Side-chain changes in a nanobody against an ABC transporter subunit

We start with a 124-residue nanobody, modelled against the ATP-binding component of a cobalamin/Fe3+-siderophore ABC transporter from Gammaproteobacteria.

Target: MKNGELRVQQLLYGHDSPLFEAMDFHCQRGEIWAVLGRNGLGKSTLLDTLTGFLKPLGGSIEQQGGVGIVAQHSHLPFPYLVSDVVLMGRAQHVRLFSQPGRKDKQAVIDALEQLNIAHLAACTFSSLSGGQQQLVMIARALVTACQTLLLDEPCAALDLANQQVVLQLISDLAHRQQCGIIFTTHDPVHALQVATHTLLLLPEGKWLAGATDSIVTEENMQQAYGLALRKFRVENYATPFIAPLFMINQVPKSQR

Starting binder: EVQLVESGGGVVQPGRSLRLSCAASGFPISNYLTHWVRQAPGKGLEWIGNINYEGTTNYNPSLKSLVTISRDDSTNTLYLQMNSLRAEDTAIYYCARFYKSSSGGFAGMNGSSWGKGTLVTVSS

Modelled complex:
């Protein structure tokens, strides 16, 4: 297995009993895997297991190189400044937490600028909105220089403009820096926009894995969400879209 | 509710040993990666080491000869044994449940749970 890869073989994961049938997939350098499915199916539990945080119930996880994670929910017990929170990602580059060098401080500045939050550097982390806190945690993950990055719902607390920033960052990390990326999302548009591969979590412990265009289909999305979706292309736009066909019952005009 | 409660701190003479305890509740400690971390007065956080669900320990290289991490799954308790204590070991000691990158450090502190800490003062 090459450095910067994560391979999962016959994985059973969950707290007490397996959430899914034995699972197989292989995230290689430069690949972007979307873990797609409805909230509550165990996307976060999968990431906890992949990082070695939570004990697997069976199977194997093999990885080489550094693994970083951006969790969906963060709580820091101390009143740190934003710049200090991001600097924590440089701990392995500053032995024994003694003193950060100019290179470490510059990496913090660069990461904050990349996410358009440099103006927050001197703010207390706890004073930020949930969306701002998420961007700070992504910035911290950027400065670790890890070869595999796992992101738990990185767009969930963000407005559309900030989602654009994060999706672009994920693409750049994979394509320019040859990072392996695994991120969770409930939005199939995120997978279509940036993911090379998709692991689709289905009801009743079923799953599918493969190239994103082969997995994110109208049929599979209906199975996953219980709702009809339409996949389509927009003229002069490189990637397909997919949108739900919501069933909205209207009050008949005679009854208004 | 996930809780971690440290105990066993206090004043101890240089050269002596001390064992700290961390009582966990709300999760089985045997299923998770857990850590000891300390903060000396006026200094940043220093990672001491961890123990994974297989019982494998990893230590900060500068502390490896002075500390031992263990756990008792039947009491859901994490331990830190410290030997040959020095004045520079004076700190607040925390146990925590957080992600750690395979390269070390606090890169995975997202999703973390921390105790309130226990003070160890090494003085004559």
């Amino acid at each position: 297995m090459k450095n910067g890869e994560l391979r999962v073989q016959q994985l059973l994961y969950g707290h007490d009993s397996p959430l899914f049938e034995a699972m197989d997939f292989h995230c290689q350098r430069g690949e972007i895997w979307a873990v797609l499915g409805r909230n509550g199916l165990g996307k976060s539990t999968l990431l906890d297991t992949l990082t070695g945080f939570l004990k697997p119930l069976g199977g194997s996880i093999e990885q080489q190189g550094g693994v970083g994670i951006v969790a969906q929910h963060s709580h820091l017990p101390f009143p740190y400044l934003v710049s200090d929170v991001v600097l924590m990602g440089r701990a392995q580059h500053v032995r024994l937490f003694s003193q950060p060098g100019r290179k470490d401080k510059q990496a913090v500045i660069d990461a904050l600028e990349q996410l358009n939050i440099a103006h927050l550097a001197a703010c207390t982390f706890s004073s930020l909105s949930g969306g701002q806190q998420q961007l700070v945690m992504i910035a911290r993950a950027l400065v670790t220089a890890c070869q595999t990055l796992l992101l738990d719902e990185p767009c969930a607390a963000l407005d559309l403009a900030n989602q654009q920033v994060v999706l672009q960052l994920i693409s750049d990390l994979a394509h320019r820096q040859q990072c392996g990326i695994i991120f969770t999302t409930h939005d199939p548009v995120h997978a279509l926009q940036v993911a090379t591969h998709t692991l689709l979590l289905l009801p009743e412990g079923k799953w599918l894995a493969g190239a994103t265009d082969s997995i994110v289909t109208e049929e599979n999305m209906q199975q996953a969400y219980g709702l009809a979706l339409r996949k389509f292309r927009v003229e002069n736009y490189a990637t397909p879209f997919i949108a739900p066909l919501f069933m909205i019952n209207q009050v008949p005009k005679s009854q208004r | 509710e996930v809780q971690l409660v440290e105990s066993g701190g206090g004043v101890v003479q240089p050269g002596r040993s001390l064992r700290l305890s961390c009582a966990a509740s709300g999760f089985p400690i045997s299923n998770y990666l857990t850590h000891w971390v300390r903060q000396a007065p006026g200094k940043g956080l220093e990672w001491i080491g961890n123990i994974n669900y297989e019982g494998t320990t990893n230590y900060n290289p500068s502390l490896k000869s002075l500390v031992t991490i263990s756990r008792d799954d039947s009491t859901n308790t994490l331990y830190l044994q410290m030997n040959s204590l020095r004045a520079e070991d004076t700190a607040i000691y925390y146990c925590a449940r957080f992600y750690k990158s395979s390269s070390g450090g606090f890169a995975g502190m997202n999703g973390s749970s921390w105790g309130k800490g226990t003070l160890v003062t090494v003085s004559s």

Every structure and binding verdict here is computed, with no experiment behind it. Numbering runs sequentially along each chain and follows no antibody scheme.

The binder's CDR1 pairs backbone to backbone with the target loop carrying Phe53 and Lys55, and CDR2 rests alongside. CDR3 reaches target Asp48, Met88 and Arg140, while framework residues cover target Phe78. Each trial alters the incumbent, the best binder so far.

Q: Binder Ser30 in CDR1 has no steady contact, and Phe106 in CDR3 grazes target Met88, Ala91 and Arg140. Would you estimate that Ser30Ala+Phe106Asp strengthens, weakens or preserves binding?

A: Weakens it greatly, by this prediction, and no reliable pose emerges. A charge at a partly greasy site may be costly, but the two changes cannot be separated.

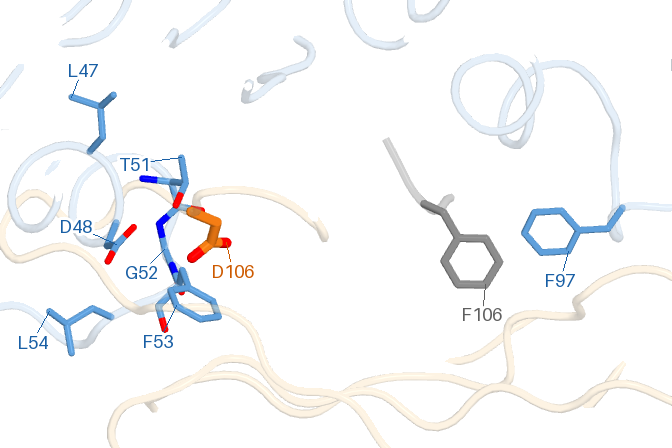
Phe106Asp, overlaid on the earlier pose, with the old side chain gray, the new one orange and target residues, including Asp48, Phe53 and Phe97, blue. Each close-up shows one of several predicted models, with close polar atoms joined by dashes; the text follows the consensus of the predictions, so the two can differ.

Q: Binder Ser103 in CDR3 just brushes target Gln92. Could Ser103Pro boost affinity?

A: No, predicted binding stays about level, and the incumbent stands. Proline rests against target Gln92, and binder Asn110 picks up target His73, without evident benefit.

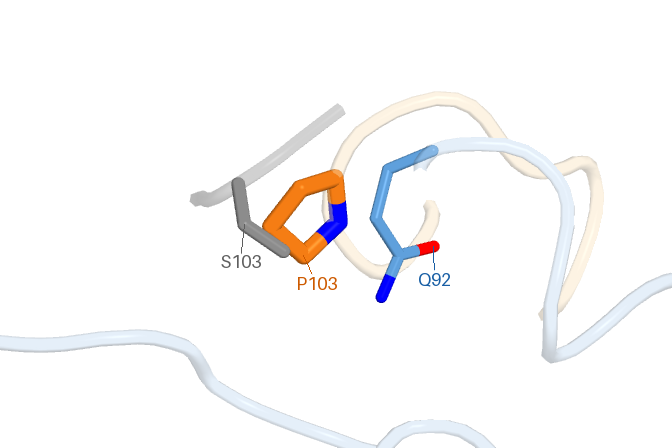
Ser103Pro beside target Gln92.

Q: Binder Ser103 and Phe106 both still touch the target only lightly. Is Ser103Pro+Phe106Leu an upgrade or a downgrade?

A: A large predicted upgrade, and both changes carry forward. Proline now meets target Ala91 and Thr144, while leucine only skims target Met88, His93 and Arg140. Binder Asn60 gains contact with target Val94, and binder Ser101 hydrogen-bonds to the backbone of target Val67. Since proline alone does little, leucine seems necessary, alone or in partnership, perhaps by letting the loop settle.

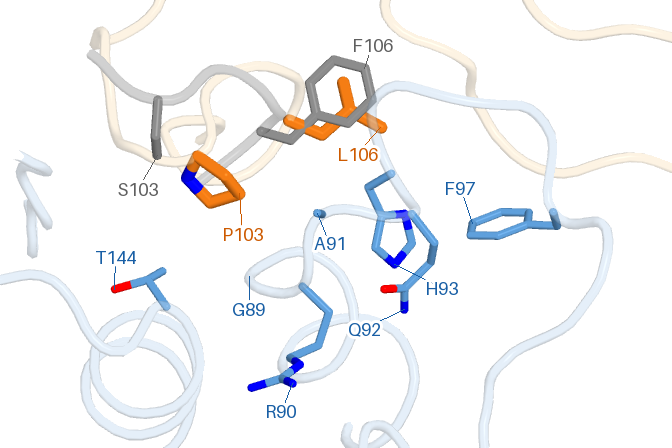
Ser103Pro+Phe106Leu near target Ala91, Gln92, His93 and Thr144.

Q: Binder Ala107 in CDR3 hydrogen-bonds through its backbone to target Arg140. In what direction, if any, would Ala107Trp move binding?

A: Steeply downward, in the model. Tryptophan keeps that bond and reaches target Thr144, but the pose shifts and contacts with target Ala91 and Val94 disappear. The ring probably needs more room than the site offers.

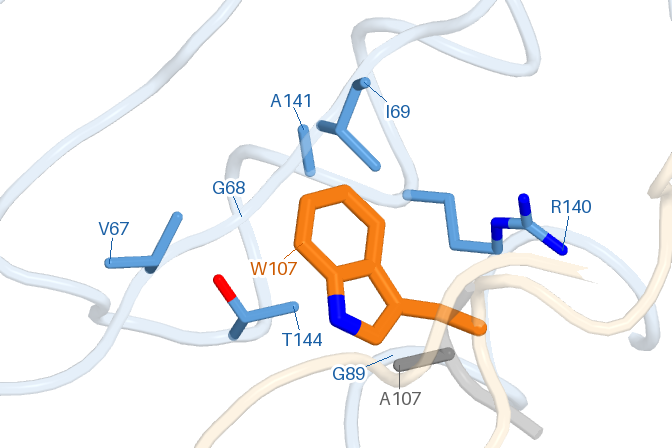
Ala107Trp near target Gly89, Arg140 and Thr144.

Q: Binder Tyr53 in CDR2 lies across target Gly52, Leu54, Lys55 and Pro56. Does Tyr53Val hurt binding?

A: Yes, it hurts predicted binding badly, leaving the binder's placement uncertain. Valine is presumably too short to replace a broad ring spread over this loop.

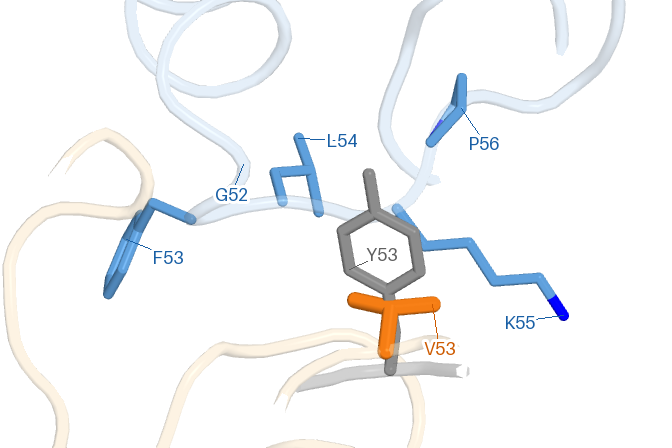
Tyr53Val, overlaid on the earlier pose, with target Gly52 through Pro56.

Q: Binder Leu33 in CDR1 leans on target Phe53, and their backbones share a hydrogen bond. What is your estimate for Leu33Asn: stronger, weaker or unchanged?

A: Much weaker, by this estimate, with no dependable pose. Asparagine is similar in size but polar, so it likely makes a poor partner for the phenyl ring.

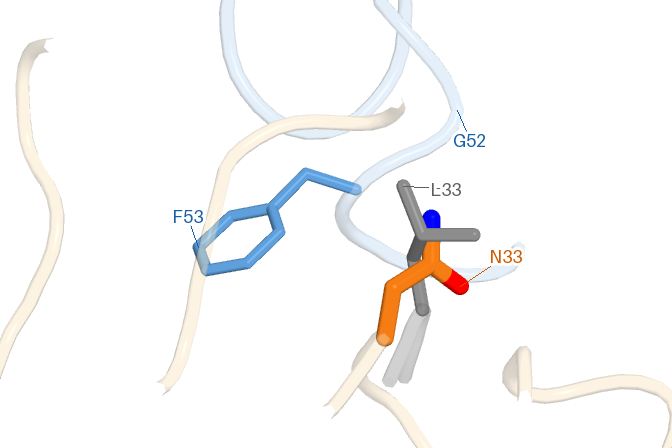
Leu33Asn beside target Gly52 and Phe53.

Q: In the binder's CDR3, Ala107 bonds to target Arg140, and Asn110 touches target Ala71. Could Ala107Val+Asn110Phe boost affinity?

A: No, it is expected to reduce binding. Valine adds contact with target Gly89, and phenylalanine lodges among target Leu76, Val85, Met88, Met137 and Arg140, yet contacts with target Val94 and Val67 are lost. Added bulk may disturb the wider fit, though neither change can be blamed alone.

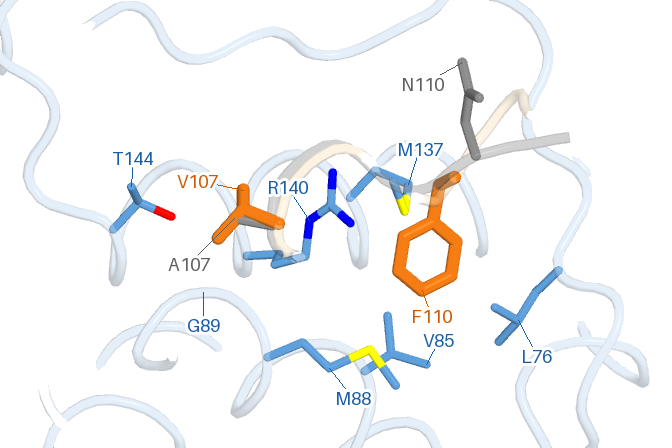
Ala107Val+Asn110Phe among target Leu76, Met88, Gly89, Met137 and Arg140.

Q: Binder Phe98 in CDR3 makes only glancing contact with target Phe53. Is Phe98Val an upgrade or a downgrade?

A: A severe predicted downgrade, with no trustworthy placement. So faint a contact does not explain this; the ring may instead support the binder's own loop.

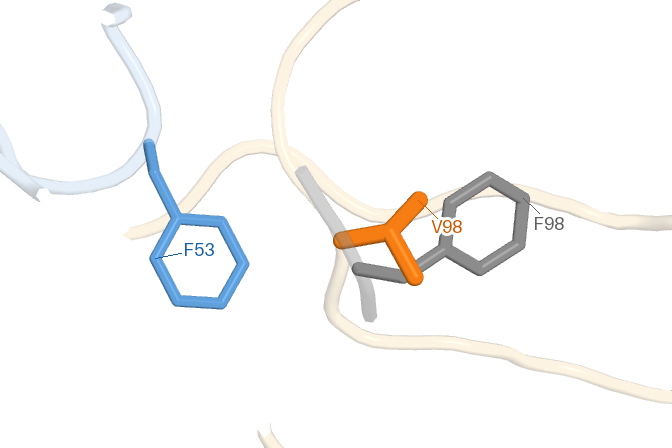
Phe98Val beside target Phe53.

Q: Binder Ala107 still offers its backbone to target Arg140. Which way, if any, would Ala107Gly move binding?

A: Upward, as computed, giving a new incumbent. The bond persists and contacts with target Val94 are lost, so contacts do not account for the gain. Glycine may ease a tight turn, which would fit the poorer showing of the variants carrying tryptophan or valine here.

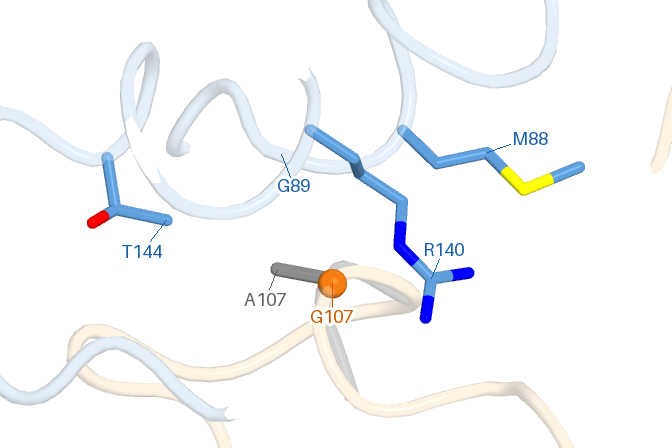
Ala107Gly near target Met88, Gly89, Arg140 and Thr144.

Q: Binder Tyr32 in CDR1 hydrogen-bonds to target His15 and presses against target Phe53 and Leu54. Does Tyr32Ile hurt binding?

A: Yes, modelled binding suffers greatly, and the pose becomes unreliable. Isoleucine is hydrophobic but lacks the flat ring and the hydroxyl, either of which may matter.

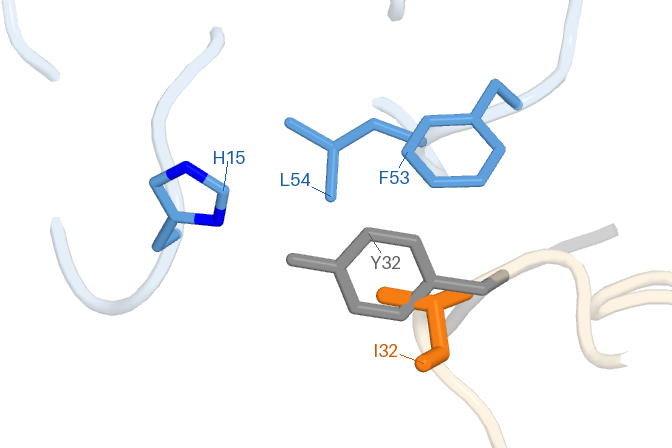
Tyr32Ile with target His15, Phe53 and Leu54.

Q: Binder Lys100 in CDR3 scarcely reaches target Thr51 and Ile69. Would you expect Lys100Gly to strengthen, weaken or preserve binding?

A: Strengthen it, by this prediction, and the change joins the incumbent. Glycine makes no lasting target contact, so the cause is unclear. Shedding a long, charged side chain may let the loop sit more comfortably.

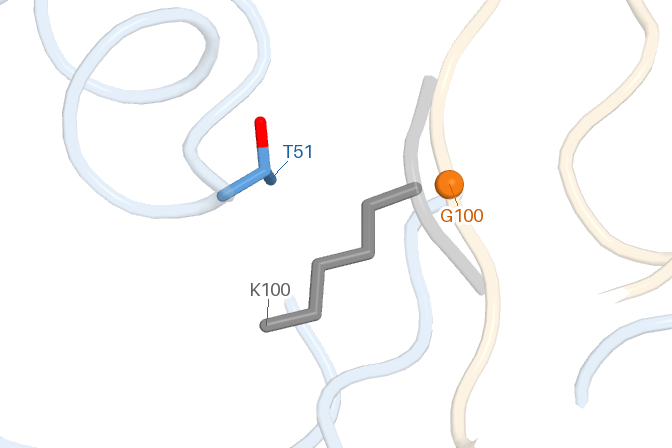
Lys100Gly near target Thr51.

Q: Binder Met109 in CDR3 rests on target Met88, and its backbone bonds to target Arg140. Could Met109Leu boost affinity?

A: No, predicted binding falls. Leucine touches target Leu76 and Met88, and binder Asn110 engages target Ala71 and Arg140, but the backbone bond is gone. Flexible, unbranched methionine may position the main chain better.

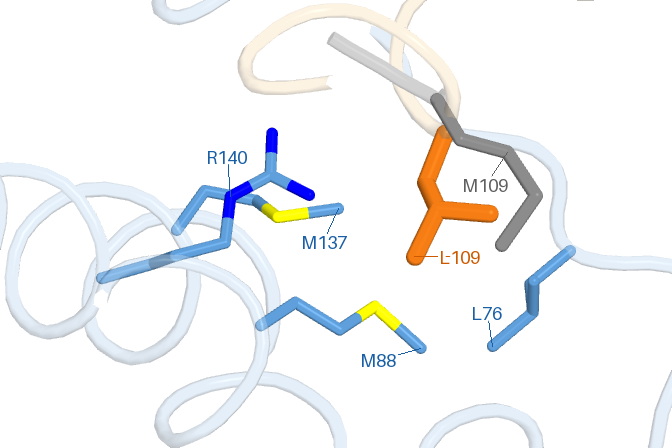
Met109Leu among target Leu76, Met88, Met137 and Arg140.

Q: Binder Ser102 in CDR3 sits against target Gly66, while binder Met109 holds target Met88 and Arg140. Is Ser102Gly+Met109Gly an upgrade or a downgrade?

A: A downgrade, in the model. Binder Gly102 has no steady partner, and Gly109 merely brushes target Ala71 and His73 through His75. The pose shifts, and binder Gly107 loses its bond to target Arg140. Lost packing or excess flexibility could be responsible, from either change.

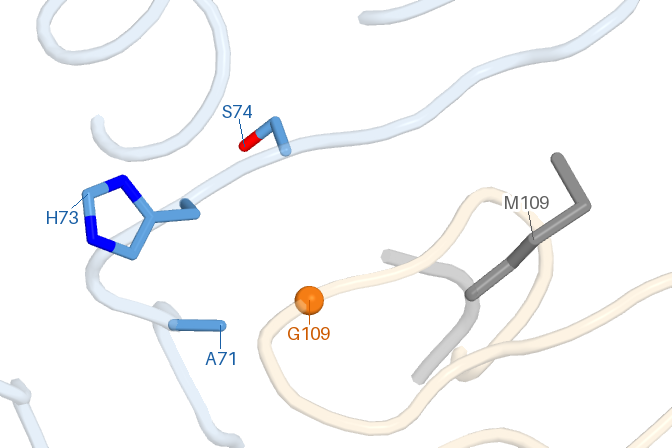
Met109Gly, with the old binder overlaid on the new pose, near target Ala71, His73 and Ser74.

Q: Binder Tyr99 in CDR3 hydrogen-bonds to target Asp48 and nestles against target Phe53, Ile69 and Ala71. In what direction, if any, would Tyr99Arg move binding?

A: Downward, by prediction. Arginine forms a salt bridge with target Asp48 and still touches Phe53 and Ile69, but loses Ala71. The charge pair apparently cannot make up for a ring in these largely nonpolar surroundings.

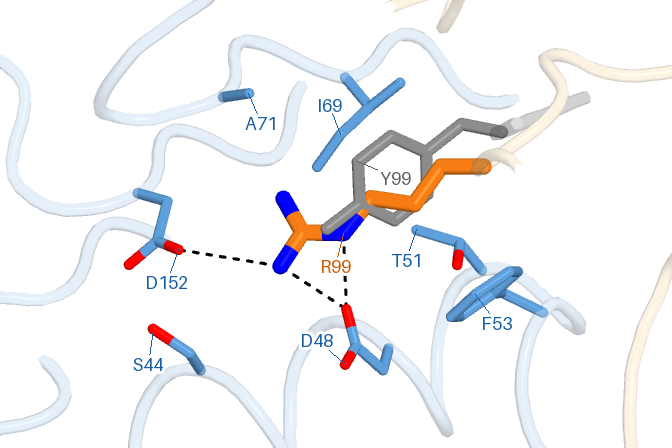
Tyr99Arg among target Asp48, Phe53, Ile69 and Ala71.

The best design overall carries Lys100Gly+Ser103Pro+Phe106Leu+Ala107Gly. Its interface is confidently modelled, and its predicted binding is far better than the start's.

Final binder: EVQLVESGGGVVQPGRSLRLSCAASGFPISNYLTHWVRQAPGKGLEWIGNINYEGTTNYNPSLKSLVTISRDDSTNTLYLQMNSLRAEDTAIYYCARFYGSSPGGLGGMNGSSWGKGTLVTVSS

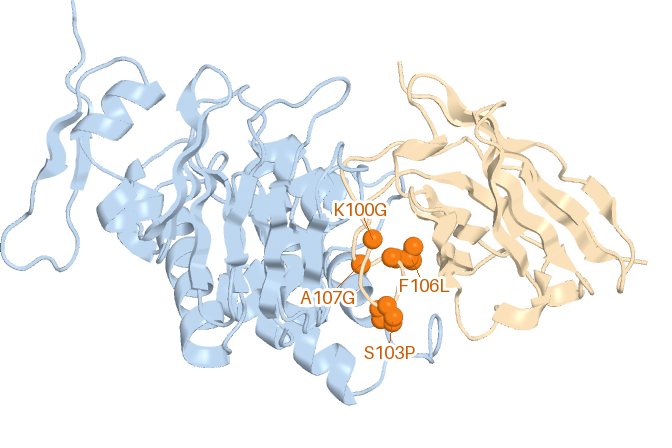
The final complex, with the target pale blue, the binder pale orange and side chains that differ from the start as orange spheres.

What does this target want from a binder? Around target Phe53, the predictions favor aromatic and hydrophobic side chains: binder Tyr32, Leu33, Tyr53, Phe98 and Tyr99, with Tyr32 and Tyr99 also hydrogen-bonding to target His15 and Asp48, respectively. Binder Leu45, Tyr94 and Trp114 cover target Phe78, although no trial tests them.

Along the rest of the binder's CDR3, the predictions favor glycine at 100 and 107, leucine at 106 alongside proline at 103, and methionine at 109, with the backbone presented to target Arg140. They disfavor bulk at binder position 107, a polar replacement for Leu33, and trading away the rings around target Phe53, even for a salt bridge.